# Mutating a minibinder against a HEPN domain-containing protein

The target was a HEPN domain-containing protein from an unclassified Pseudoalteromonas.

Target sequence: MKDEKYISLVCDCLLAFQMLEEGLKILIIGSYEIIAKSTPEEIDFKFDYGSIDDLALKMLIKKYIAVTSNNELIQALKSKDLTKWRNFFAHNAFHHELMKRNSKSQYTEHSYEDLMLVREKIHRLNNDLTKEVIKLRKVKDSI

Starting minibinder: MSSYELQVKITREVTKKFLEYLKENKIEYKSVIGLNLAVNEDGKTITMGIVYETKDGDVEEEYFTVDLKDL

Predicted complex (target, then binder):
């Protein structure tokens, strides 16, 4: 199989998932900061900002859902396949291709077309998160 | 209203309710350690859960619901 297109697609998806995770971290941390700034001094908030950087995608999604009201984005992030795809690209995409292939890639793995659809889904999510970061920064700067 | 504008408004309203709640029977707490925000299924109310640690080290959660129209 000519692997240049497949490898490029896998690398693009890995980058897109890293961007998704970073966007979620920014949104969670920024949300905690907005809430803390909106709280009277009598209330002591002790958020663990440092642990956010270590969270897996599933936990980042859970924490962002707990601070957002954007229902369309919530439903997109709750997609049952999102964590499965992230794990595939992180752990399996190259290994399975090399070790289990009996013929061309269709046989034991996902089609190139299916991976293209995943890439487009993640890009749309990243665009939506970027819009949320812009909204968050405007609010944070105004309070 | 964006999620972040809502965070500001609900936090201000709910922290008043939380302080009143503490004043009634639980006057001593150590800190707030977590929050959960959800627009309820009616689309008209919003609930914020406040997770707090008591002075005795217990972790408690209390829920406060407000109408979106009042924000």
């Amino acid at each position: 199989m000519k692997d240049e297109k497949y490898i490029s697609l896998v690398c693009d998806c890995l980058l897109a998932f890293q961007m998704l995770e970073e966007g979620l971290k920014i949104l969670i941390i920024g949300s905690y900061e907005i809430i803390a700034k909106s709280t009277p001094e009598e209330i002591d908030f002790k958020f663990d900002y440092g642990s956010i950087d270590d969270l897996a995608l599933k936990m980042l999604i859970k924490k962002y859902i707990a601070v957002t009201s954007n229902n369309e984005l919530i439903q997109a992030l709750k997609s049952k396949d999102l964590t499965k795809w992230r794990n595939f690209f992180a752990h399996n995409a190259f290994h399975h291709e090399l070790m289990k292939r009996n013929s061309k890639s269709q046989y034991t793995e996902h089609s190139y077309e299916d991976l293209m659809l995943v890439r487009e889904k993640i890009h749309r999510l990243n665009n939506d998160l970027t819009k949320e970061v812009i909204k968050l920064r405007k609010v944070k700067d105004s309070i | 209203m964006s999620s972040y504008e809502l965070q500001v408004k609900i936090t201000r309203e709910v922290t008043k309710k939380f302080l009143e709640y503490l004043k009634e029977n639980k006057i001593e707490y150590k800190s707030v350690i977590g929050l959960n925000l959800a627009v309820n299924e009616d689309g008209k109310t919003i609930t914020m859960g406040i997770v707090y640690e008591t002075k005795d080290g217990d972790v408690e959660e209390e829920y406060f619901t407000v109408d979106l129209k009042d924000l």

Every structure and outcome here was predicted by computer, and none was measured experimentally.

## Step 1: Y4S + F18I + L37W

These mutations were predicted to weaken binding greatly, leaving no reliable pose. In the starting design, the binder's Tyr4 lay against target Ile34, Glu132, Lys135, Leu136 and Val139, and hydrogen-bonded to Tyr64 and Glu132. Binder Phe18 touched target Ile43, while binder Leu37 met Ala66 and Val67. Serine probably could not fill the tyrosine's place, though any of the mutations may have contributed.

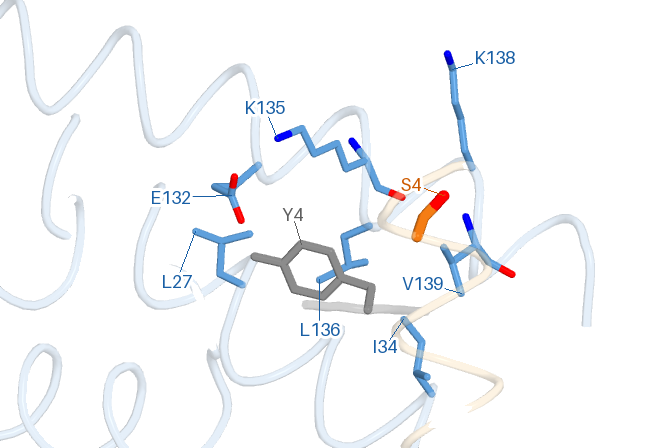
Y4S laid onto the earlier pose near target Ile34, Glu132 and Leu136, with the old side chain gray, the new one orange and target residues blue. Dashes in these pictures mark polar contacts in a single prediction; a bond that most other predictions lack is treated as absent in the text.

## Step 2: S3L

The design ranked far lower, and the model could not place it with confidence. Ser3, early in the binder's first helix, had hydrogen-bonded to the target loop of Thr68, Ser69 and Asn70. Leucine lacks a hydroxyl and is much larger, so it may have fitted poorly against this polar loop.

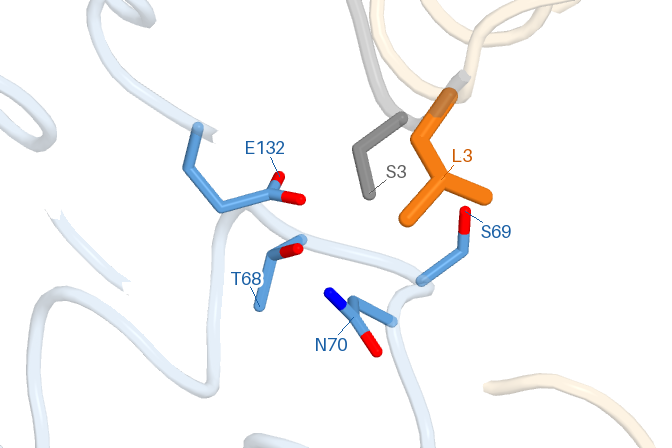
S3L beside target Thr68, Ser69 and Asn70.

## Step 3: Q7R

Arginine was predicted to destabilize the complex severely, and no dependable pose emerged. The binder's helical Gln7 had rested on target Ser31 and Ile35, hydrogen-bonding to Ser31 and the Val67 backbone. A longer, charged side chain was probably hard to accommodate in this partly hydrophobic site.

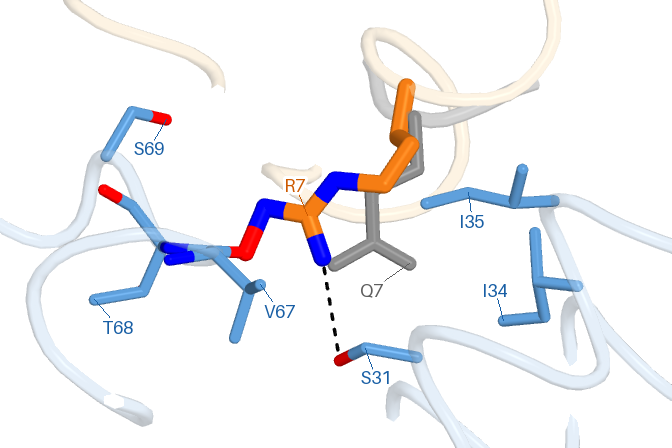
Q7R near target Ser31, Ile35 and Val67.

## Step 4: Q7Y + R12L + S31N

The modelled interface deteriorated sharply, again without a trustworthy pose. Binder Arg12 had only grazed target Ser38, and binder Ser31, on the first strand, had leaned on target Lys46. A bulky ring in place of Gln7 was a plausible cause, but it was not tested alone.

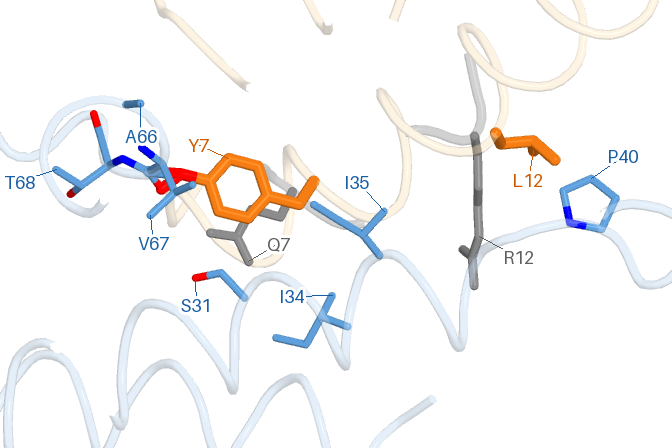
Q7Y and R12L with target Ser31, Ile35, Pro40 and Val67.

## Step 5: L37P

Proline ranked far below the running best, still the starting design. It touched target Val67 as Leu37 had, but the backbone hydrogen bond to target Ala66 vanished. Proline has no amide hydrogen and suits strands poorly, which likely explains the loss. Elsewhere, binder Leu35 gained a backbone bond to target Tyr32 but left Phe47, and binder Thr11 left target Thr39.

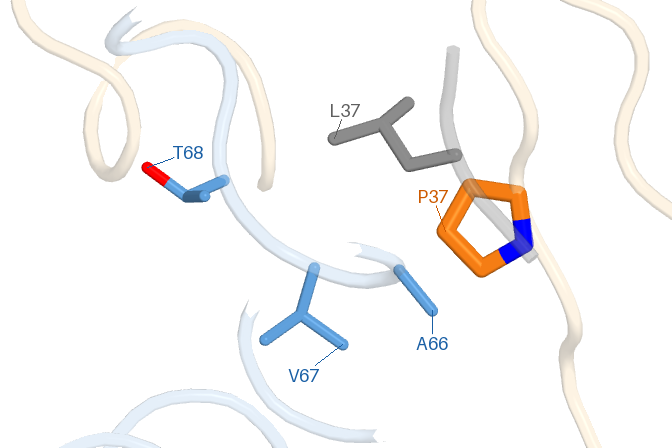
L37P beside target Ala66, Val67 and Thr68.

## Step 6: Y4M + L19E + L37S

A large drop in predicted binding followed. Binder Met4 reached target Ile34, Ile35 and Val139, but lost the tyrosine's hydrogen bonds and its packing against Glu132, Lys135 and Leu136. Binder Glu19 still touched target Ile43, yet brought a negative charge close to target Glu42. Binder Ser37 lost the backbone bond to target Ala66 and the contact with Val67. Each change could have been costly.

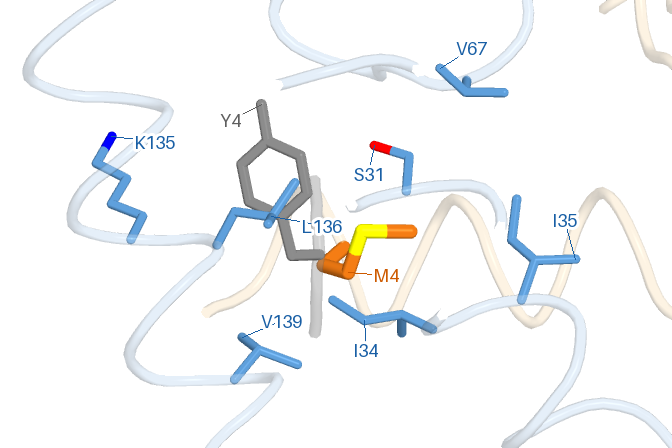
Y4M among target Ile34, Ile35 and Val139.

## Step 7: Q7L

The modelled interface improved, and this design became the running best. Binder Leu7 gave up glutamine's hydrogen bonds but kept its packing on target Ser31 and Ile35 and added Ile34. Binder Arg12 settled against target Ser38, while binder Ser3 and Thr11 shed some contacts. Given the results with arginine and tyrosine, the site seemed to prefer a medium-sized nonpolar side chain, which could cover the isoleucines without crowding them.

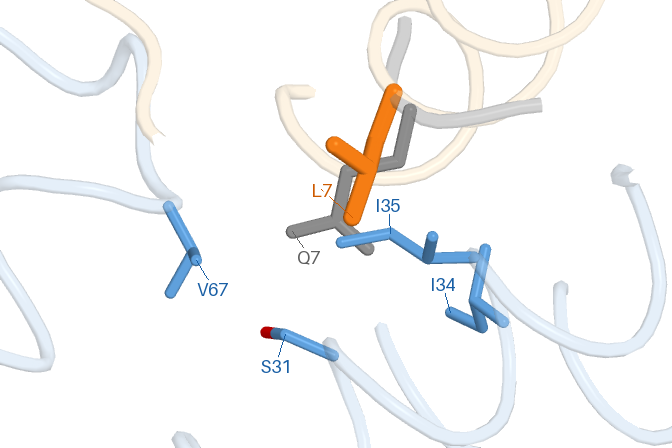
Q7L with target Ser31, Ile34, Ile35 and Val67.

## Step 8: Y4R + L6V + L19V

This combination was predicted to destabilize the complex markedly. Binder Arg4 formed a salt bridge with target Glu132 and hydrogen bonds to Ser31, Thr68 and the Val67 backbone, but lost Ile34 and Tyr64. Binder Ser3 traded its bonds to the target loop for one to Glu132. Binder Val6 remained peripheral, and Val19 kept target Ile43 but lost Glu42. The new polar contacts apparently did not make up for what was lost.

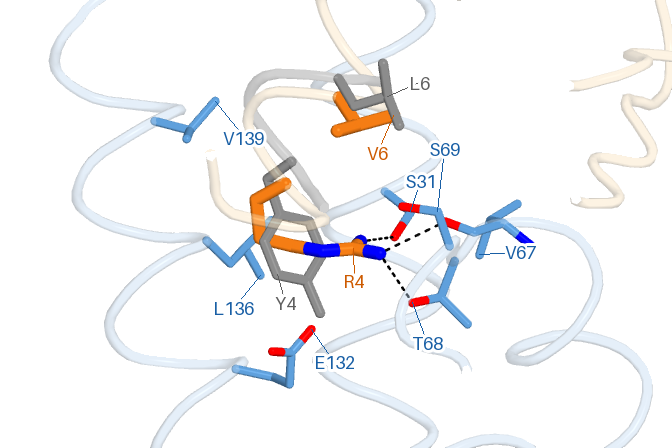
Y4R and L6V near target Ser31, Thr68, Ser69 and Glu132.

## Step 9: S3P + Y29L + L35Y

Together these were predicted to strengthen binding, and all were carried forward with Q7L as the running best. Binder Tyr35 kept leucine's contact with target Ile35, added packing on Phe45, and hydrogen-bonded to Thr39 and, through its own backbone, to Tyr32. In a binder loop, Leu29 exchanged tyrosine's bonds to the target Glu42 and Asp44 backbone for packing on Ile43.

Binder Pro3 rested on target Asn70 without serine's hydrogen bonds. Those bonds were thus dispensable here, suggesting that leucine's earlier problem was size or shape; proline is compact and often suits the start of a helix. No mutation was isolated, so the gain belonged to the set.

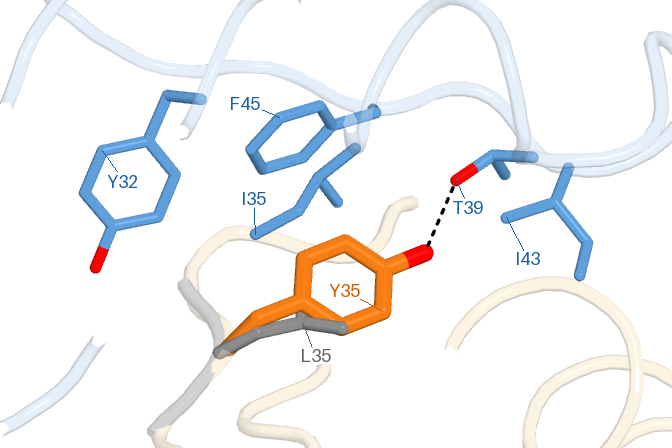
L35Y with target Tyr32, Ile35, Thr39 and Phe45.

## Step 10: L7F + S31Y + I33W

The variant ranked far lower. Binder Phe7 held only target Ile35, losing Ser31 and Ile34. On the binder strand, Tyr31 touched target Asp44 and Lys46 as serine had, and Trp33 stayed marginal. Binder Pro3, Leu37 and Val39 lost contacts along target Val67 to Asn70. An oversized ring at position 7 may have displaced the binder, though the other mutations could share the blame.

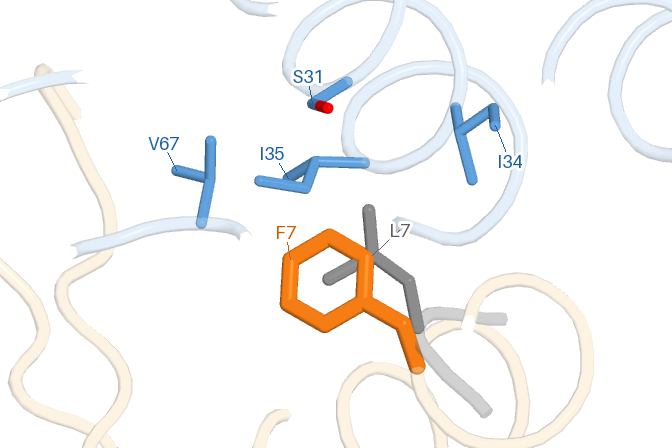
L7F near target Ser31, Ile34 and Ile35.

## Step 11: E5D + F18Y + I33L

Predicted binding was about the same, and the running best stayed. Binder Asp5 and Leu33 hardly reached the target, like the residues they replaced. Binder Tyr18 preserved the ring contact with target Ile43, and binder Leu19 picked up Pro40. These conservative changes seemed to leave the important packing intact.

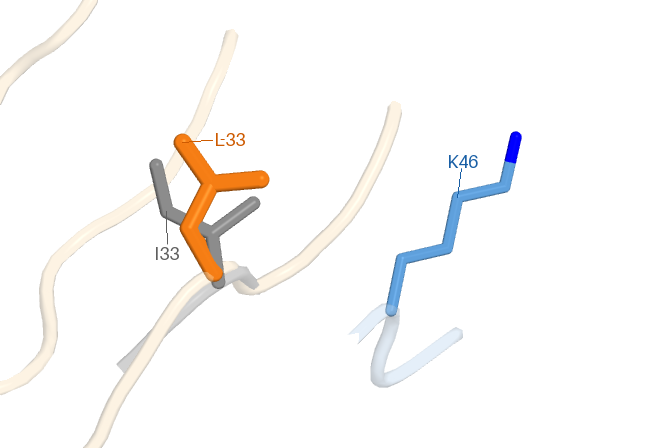
I33L beside target Lys46.

## Step 12: S2N + V8A + S31V

The ranking hardly moved, so these were not kept. Binder Asn2 gained packing and a hydrogen bond at target Lys135, but the smaller Ala8 lost valine's contact with target Ile143, and binder Pro3 left Asn70. Binder Val31 retained target Asp44 and Lys46. The gains and losses may have cancelled, or each may have been minor.

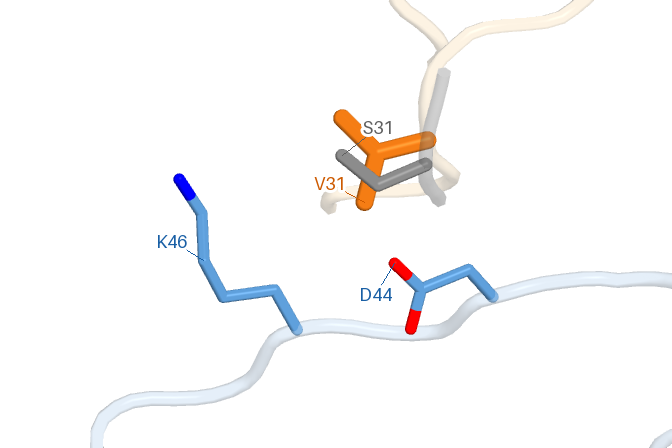
S31V beside target Asp44 and Lys46.

## Step 13: Y4F + L6Q + N36F

The modelled complex was about as stable as before, and the running best was retained. Binder Phe4 kept all of tyrosine's packing without its hydrogen bonds. Binder Gln6 gained a bond to target Ser69, while Phe36, like asparagine, only brushed Ala66. Binder Ser31 and Val32 lost their hold on target Lys46.

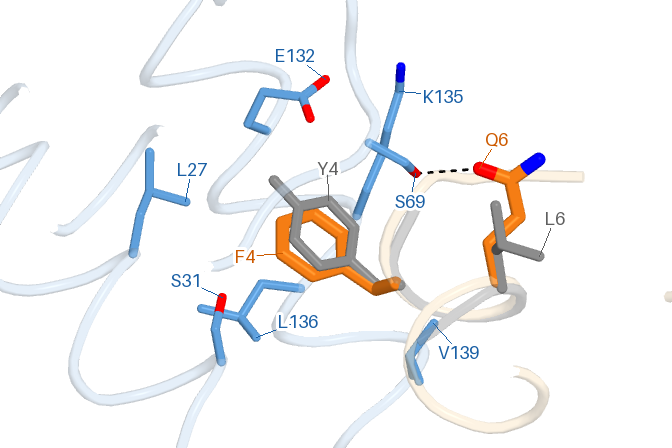
Y4F and L6Q with target Ser69, Glu132, Leu136 and Val139.

## Step 14: E5R

This charge reversal left predicted binding essentially unchanged and was not adopted. Binder Glu5 had scarcely met target Val139, whereas arginine lay against it and hydrogen-bonded to Ser142. Such contacts at the rim probably add little, since water competes for exposed polar groups.

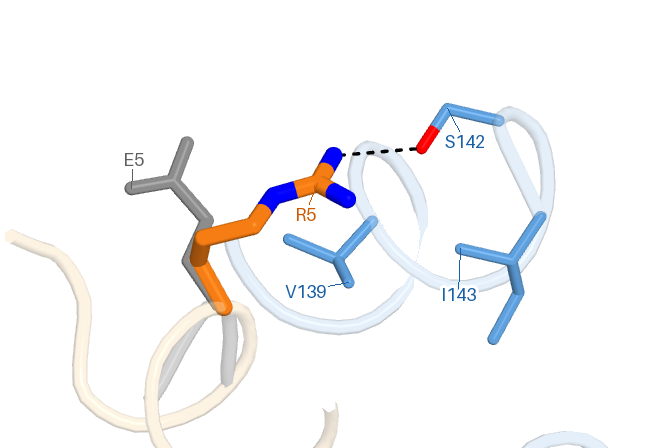
E5R near target Val139, Ser142 and Ile143.

## Step 15: Y4F

Alone, Y4F ranked level with the running best, which kept its tyrosine. Binder Phe4 still packed against target Ile34, Glu132, Lys135, Leu136 and Val139, losing only the hydrogen bonds to Tyr64 and Glu132. The ring therefore appeared to matter more than the hydroxyl, consistent with the poor showing of designs carrying serine, methionine or arginine here.

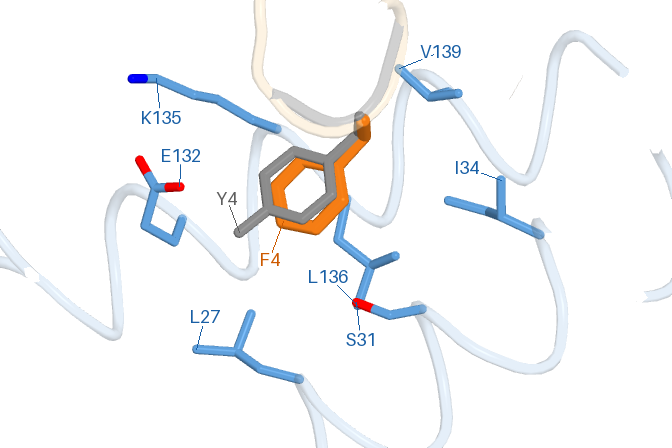
Y4F among target Ile34, Glu132, Lys135, Leu136 and Val139.

## Step 16: V32S + Y35S + L37K

With these strand mutations the modelled interface deteriorated greatly. Binder Ser32 lost valine's packing on target Ile43 and its backbone bond to Asp44, and binder Ser35 made no lasting contact. Binder Leu29 also left Ile43. Binder Lys37 kept leucine's contacts and added a bond to the target Thr68 backbone, so the small polar serines were the likelier cause.

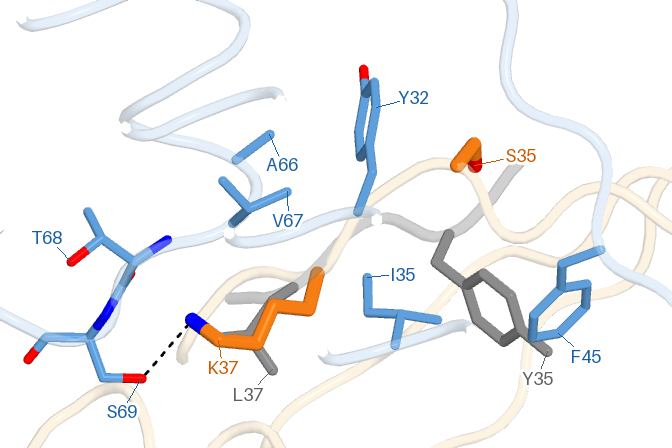
L37K and Y35S with target Tyr32, Ile35, Phe45, Ala66 and Thr68.

## Step 17: E5N

Asparagine made no appreciable difference to the ranking and was not kept. Like glutamate, binder Asn5 only skimmed target Val139. With aspartate and arginine also tolerated, this position seemed indifferent to charge.

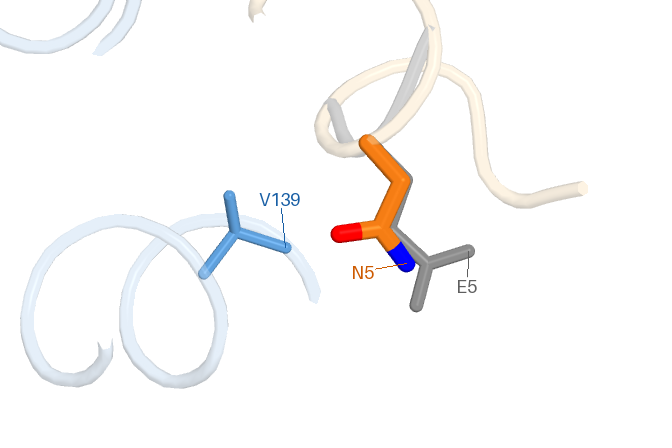
E5N beside target Val139.

## The overall best design

The best design came from step 9 and carried S3P + Q7L + Y29L + L35Y. It ranked higher than the start, and its interface was predicted with confidence.

Final sequence: MSPYELLVKITREVTKKFLEYLKENKIELKSVIGYNLAVNEDGKTITMGIVYETKDGDVEEEYFTVDLKDL

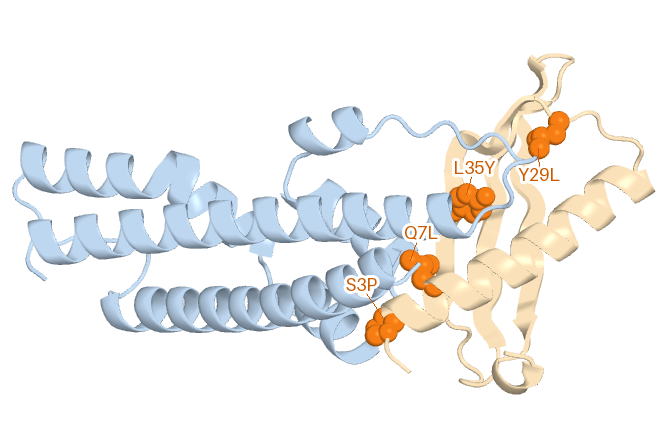
The final complex, with the target pale blue, the binder pale orange and side chains that differ from the start as orange spheres.

## What this target wants from a binder

On the binder's first helix, the predictions favored an aromatic ring at position 4, tyrosine or phenylalanine, against target Ile34, Leu136 and Val139. At position 7 they favored leucine beside target Ile34 and Ile35, and at position 3 a compact serine or proline. Binder Thr15, Phe18, Leu19, Leu29 and Val32 gathered around target Ile43, suggesting that this patch should stay largely nonpolar.

On the binder's first strand, the best model had Val32 pairing its backbone with target Asp44 and Lys46, Tyr35 covering target Ile35 and Phe45, and Leu37 bonding to the Ala66 backbone. Binder position 5 accepted varied polar residues without benefit.

The predictions argued most directly against leucine at binder position 3, arginine at 7 and proline at 37. With less certainty, because the mutations came in groups, they also disfavored losing the ring at 4, placing a ring at 7, putting an acid at 19 near target Glu42, and shrinking positions 32 and 35 to serine.